The target is a HEAT repeat domain-containing protein, possibly a single domain of it. Its site is largely helical, with hydrophobic side chains among charged ones, and the binder is a 64-residue minibinder.

Target sequence: MDHKTTNKKMNQYIKELFHEEDWHLRAEAALQLGHLKDARATNLLCRALQKEEDPSVVNRIIEALGKIGDPRATIRIIERLEKEIKKEPLDKFKITYMIESLMELQDKRALTPISRFLNSEDQDLKDLAEKAFDKILPNWREIIEKERNKSVSDIFHLKM

Starting binder: MSRLERKLLEALEKSRGSGAYPKAVIAFAKMSEEEFIRRIISFVALGFSPEVIDLMLEVRRESE

Every structure and binding change here is computed, not measured. Substitutions are in the binder, and each design is compared with its parent, the best design so far.

## Design 1

Q: Binder D54, in helix 4, forms a salt bridge with target R116. Does D54T strengthen or weaken the predicted complex?

A: Neither, so the parent stays. T54 hydrogen-bonds to target R116 and packs against I85, which may offset the lost charge pairing.

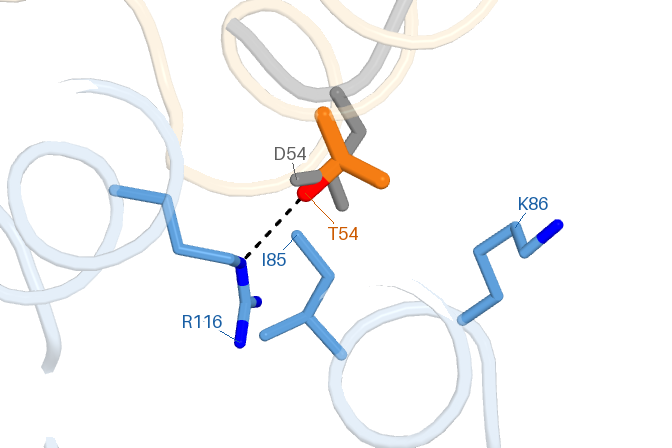
D54T beside target I85, K86 and R116, with the old side chain gray, the new orange and target residues blue. In every panel, a dashed line is a polar contact in that particular model; some don't hold up in repeat predictions, and the text doesn't count them.

## Design 2

Q: Binder F28 and R39 touch target F156, and R39 also hydrogen-bonds to I155's backbone. Binder V44 meets target S115, L118 and N119, while L57 meets T112 and P113. How do F28M, R39E, V44I and L57M affect the modelled bound state?

A: It is greatly destabilised. No reliable pose emerges, and blame cannot be divided among the substitutions.

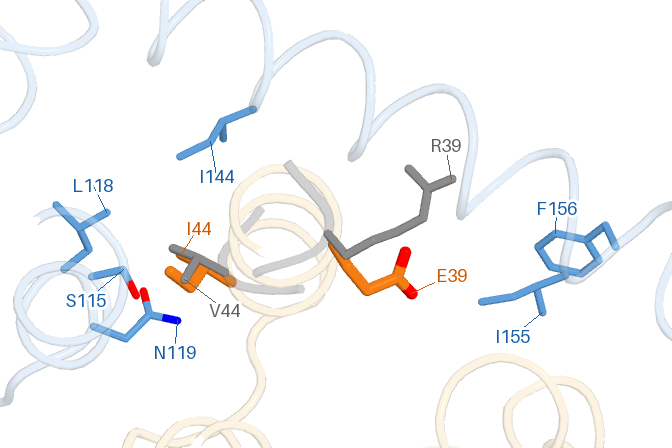
V44I and R39E with target S115, L118, N119, I155 and F156.

## Design 3

Q: Binder L57, in helix 4, rests on target T112 and P113. If L57F were the only difference, would predicted binding remain the same?

A: No, it would drop sharply. The binder's placement becomes uncertain, perhaps because a rigid ring is too bulky here.

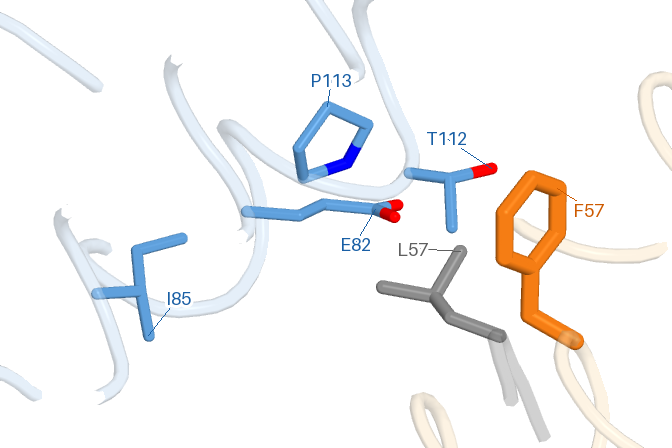
L57F near target E82, I85, T112 and P113.

## Design 4

Q: In binder helix 3, I37 touches target K108, L111 and T112, and V44 lies against S115 and L118. Does predicted binding rise after I37S and V44M?

A: No, it falls steeply, leaving no dependable pose. Serine gives up hydrophobic surface and methionine needs more room, so either could be responsible.

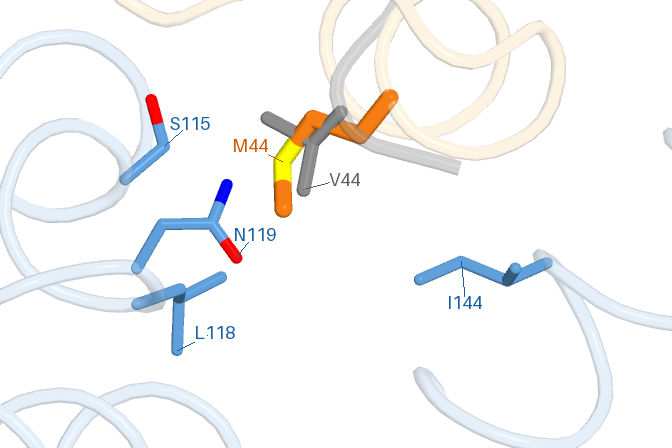
V44M with target S115, L118, N119 and I144.

## Design 5

Q: How would I37V alone, at that contact with target K108, L111 and T112, change the binder's modelled engagement?

A: It weakens it greatly, and the pose is again unsettled. Valine is just one carbon smaller, suggesting that this position needs reach to cover the target's hydrophobic surface.

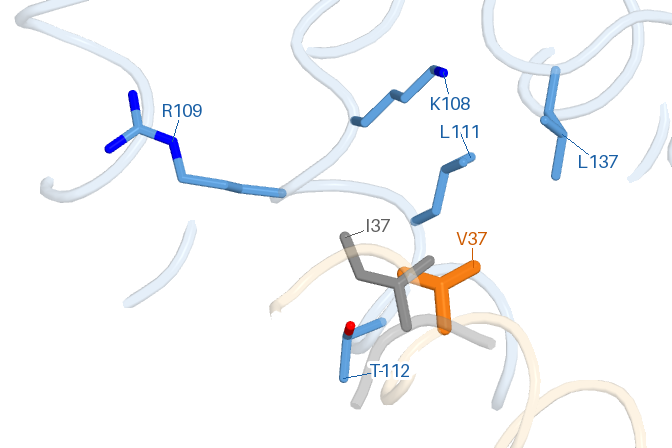
I37V with target K108, R109, L111, T112 and L137.

## Design 6

Q: Binder A45, in helix 3, contacts target I144 and E147, while loop residue G47 grazes N119. Would A45Y with G47T be worth keeping?

A: No, predicted binding declines severely, with no trustworthy pose. Tyrosine may crowd the target, or threonine may restrict a turn that glycine allows.

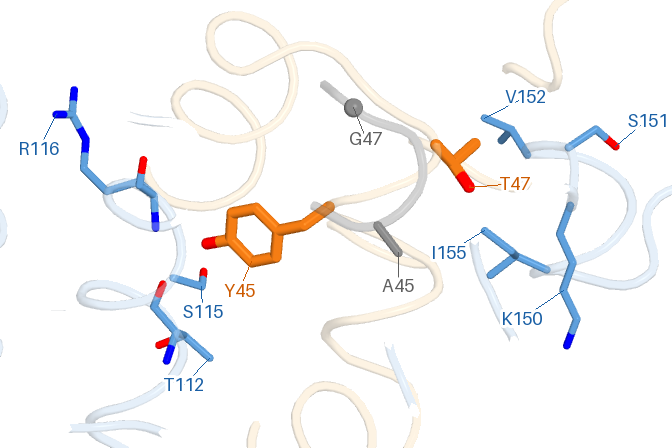
A45Y and G47T laid onto the parent's pose, with target S115, R116, K150, V152 and I155.

## Design 7

Q: Binder I41, in helix 3, sits against target F133 and I144. Does I41L strengthen or weaken the predicted complex?

A: It strengthens it, giving a new parent. L41 keeps both partners and adds target I143, so moving the branch farther from the backbone probably suits this hydrophobic patch. Binder helix 2 also shifts its contacts with target F156.

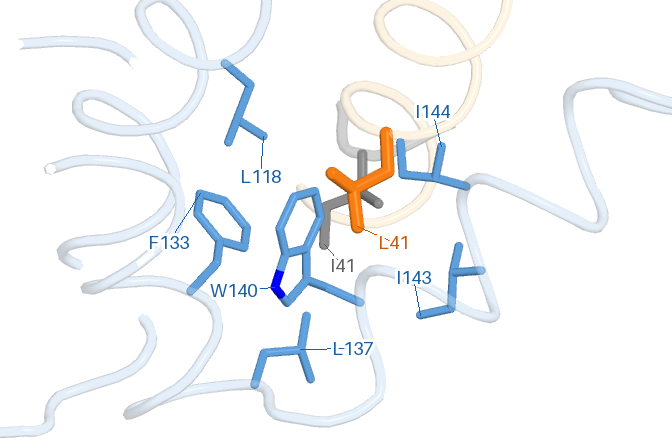
I41L among target L118, F133, W140, I143 and I144.

## Design 8

Q: Binder G19, in a loop, has no lasting target contact, and L57 lies on target T112 and P113. What do G19H and L57I do to the modelled bound state?

A: They stabilise it, and both carry forward. I57 packs against target E82 and T112, while H19 makes no consistent contact. Isoleucine's compact shape plausibly helps, though neither substitution is tested alone.

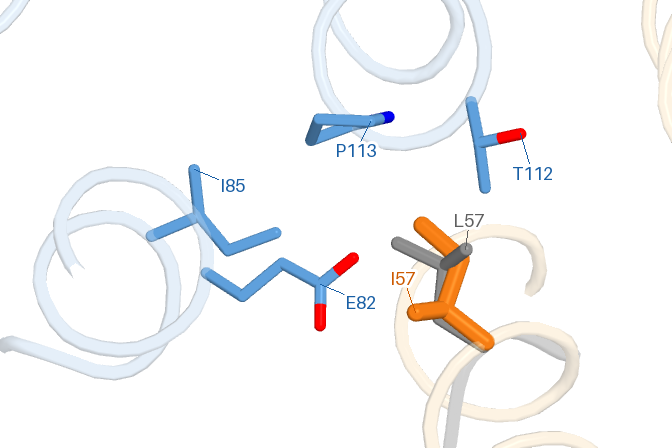
L57I with target E82, I85, T112 and P113.

## Design 9

Q: Binder I40, in helix 3, leans on target T112. With I40T as the only difference, would predicted binding remain the same?

A: No, it would decrease, so the parent stays. T40 hydrogen-bonds to target S115 but leaves T112. The polar bond apparently does not repay the lost packing.

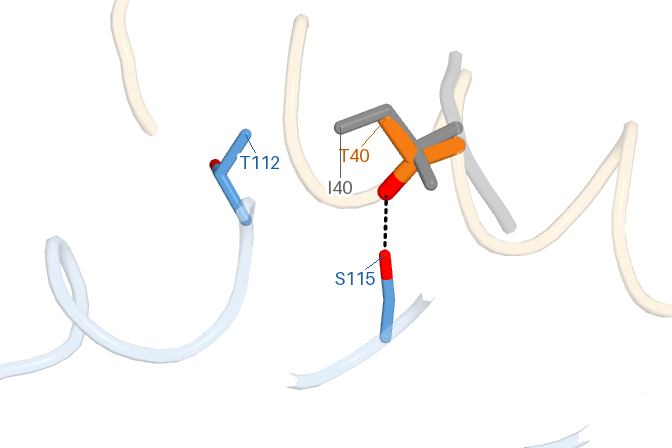
I40T beside target T112 and S115.

## Design 10

Q: Binder H19 has no regular partner, L41 touches target F133, I143 and I144, A45 meets I144 and E147, and P50 meets R116 and N119. Does predicted binding rise after H19W, L41V, A45W and P50T?

A: No, it plunges, with no credible pose. Shortening binder position 41 and enlarging 45 could each spoil the fit, but neither is isolated.

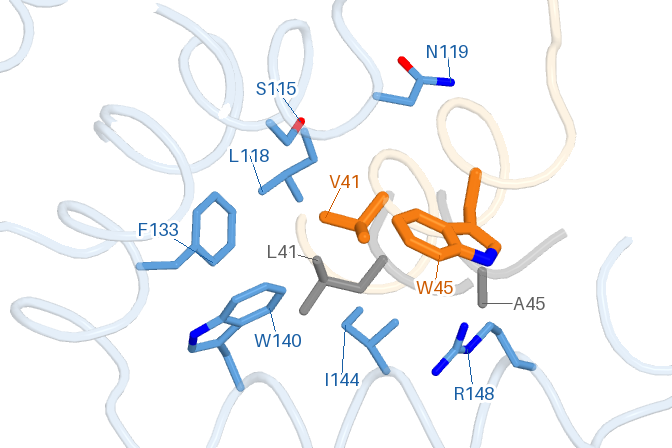
L41V and A45W with target L118, F133, W140, I144 and R148.

## Design 11

Q: Binder A45 presents a methyl group to target I144 and E147. How would A45L change modelled engagement?

A: It weakens it, and alanine stays. L45 additionally reaches target R148, but binder I40 loses target T112, and binder V25 and R39 lose F156. The larger side chain may nudge the binder out of its seat.

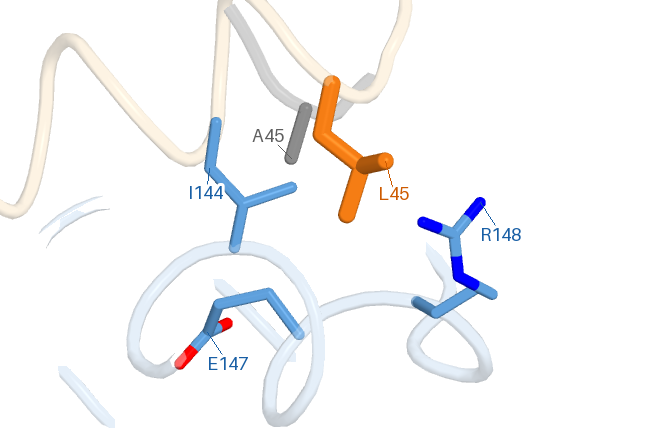
A45L against target I144, E147 and R148.

## Design 12

Q: Binder E33 touches target R109 and hydrogen-bonds to T112. Binder F36, R38 and I53 contact target T112, I143 and R116, respectively. Are E33S, F36V, R38Q and I53A worth adopting?

A: No, predicted binding declines heavily and the pose becomes unreliable. Every substitution shortens a contacting side chain, so the losses may accumulate.

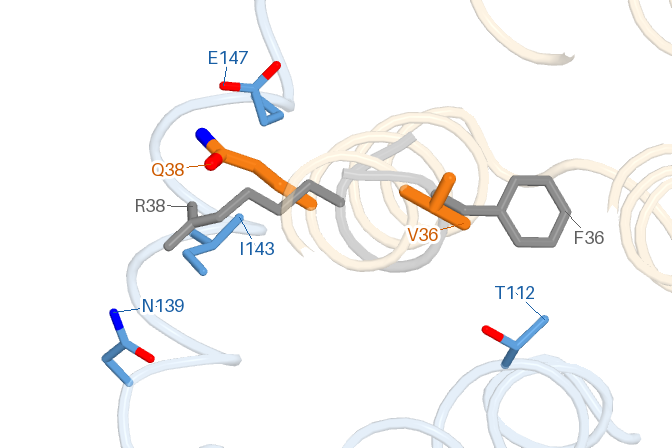
R38Q and F36V with target T112, N139, I143 and E147.

## Design 13

Q: Binder R38 contacts target I143, R39 meets F156, A45 meets I144 and E147, and P50 meets R116 and N119. Do R38Y, R39S, A45I and P50W strengthen or weaken the predicted complex?

A: They weaken it drastically, leaving its geometry uncertain. Crowding at binder position 45 would agree with A45L, although the other substitutions may contribute.

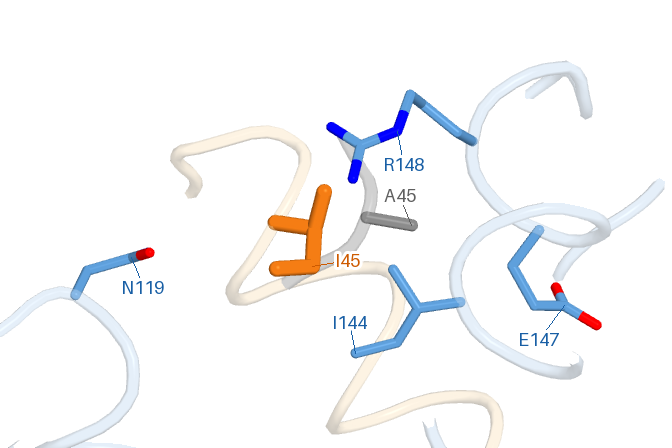
A45I near target N119, I144, E147 and R148.

## Design 14

Q: Binder S15 and S18 have no stable target contacts, I37 now touches target L111, and D54 pairs with R116. How do S15E, S18K, I37F and D54T affect the modelled bound state?

A: It is stabilised, and this becomes the parent. F37 spans target L111, T112, F133 and L137. T54 packs against target I85 and K86 and hydrogen-bonds to R116, while binder E15 and K18 find no steady partners. Since D54T was neutral earlier and I37V harmful, fuller hydrophobic coverage by F37 is a likely, unproven explanation.

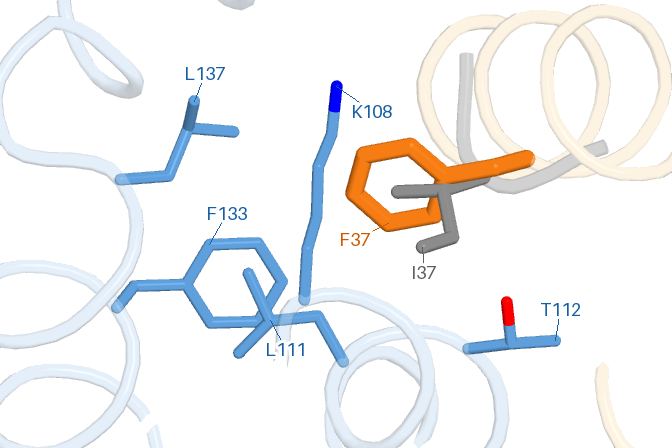
I37F among target K108, L111, T112, F133 and L137.

## Design 15

Q: Binder L41 touches target F133, V44 meets S115, L118 and N119, I53 meets R116, and E58 meets K86. With L41P, V44A, I53Y and E58S, would predicted binding remain the same?

A: No, it would fall a long way, without a convincing pose. Proline may disrupt binder helix 3 and alanine removes packing surface, but the causes cannot be separated.

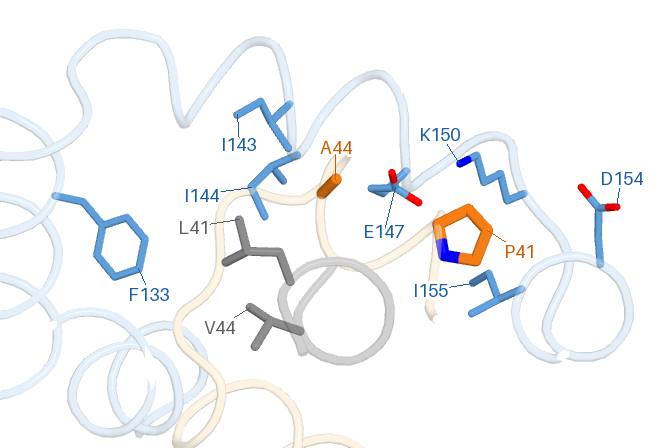
V44A and L41P laid onto the parent's pose, with target F133, I143, I144, E147 and I155.

## Design 16

Q: Binder H19 brushes target M160, Y21 touches F156, S42 hydrogen-bonds to E147, and R61 forms a salt bridge with E82. Does predicted binding rise after H19F, Y21M, S42V and R61Y?

A: No, it falls substantially, so the parent stays. F19 reaches target F156, and V42 packs against E147, R148, S151 and I155, but M21 and Y61 only skim I155 and T112, respectively. Losing the hydrogen bond and salt bridge may outweigh the added packing.

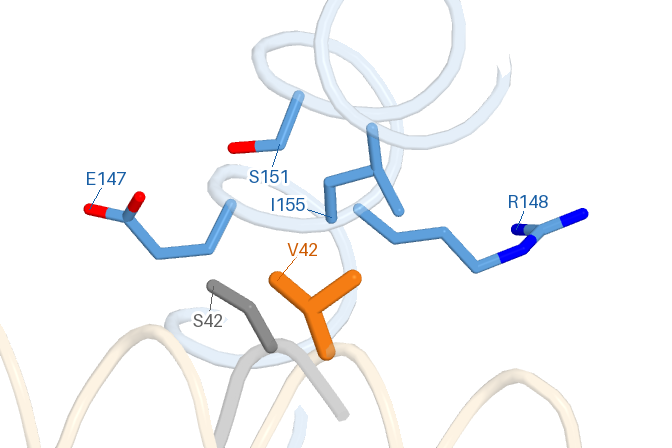
S42V with target E147, R148, S151 and I155.

## What the target wants

Design 14 is the best overall, with a confidently modelled interface and far better predicted binding than the start. It carries S15E, S18K, G19H, I37F, I41L, D54T and L57I.

Final binder: MSRLERKLLEALEKERGKHAYPKAVIAFAKMSEEEFFRRILSFVALGFSPEVITLMIEVRRESE

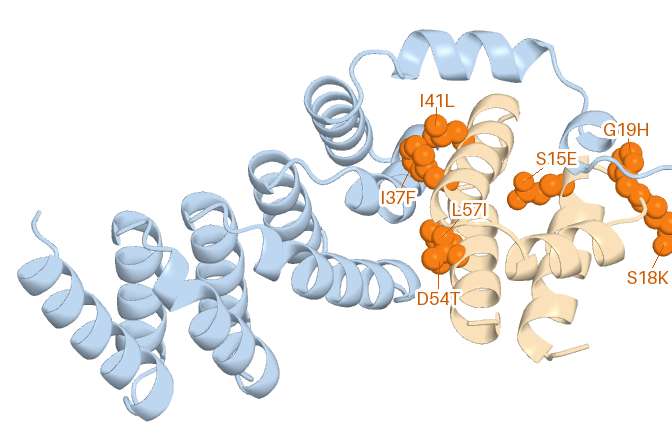
The final complex, with the target pale blue, the binder pale orange and substituted side chains as orange spheres.

The predictions favor a closely fitted, largely hydrophobic face on binder helix 3. Position 37 suits a large side chain, with phenylalanine covering target L111, F133 and L137, and position 41 suits leucine against F133. Binder I40 is best left hydrophobic and A45 small. Binder V44, against target L118, and Y21 and F43, against F156, complete this face, though their individual importance is untested.

In helix 4, the predictions favor a branched aliphatic side chain at 57, near target T112, and accept threonine or aspartate at 54, facing R116. The best design also retains polar links from binder S42 to target E147 and from binder R61 to target E82.

The modelled outcomes argue against shrinking binder position 37, making 40 polar, enlarging 45 or putting phenylalanine at 57. An added contact can cost better ones elsewhere.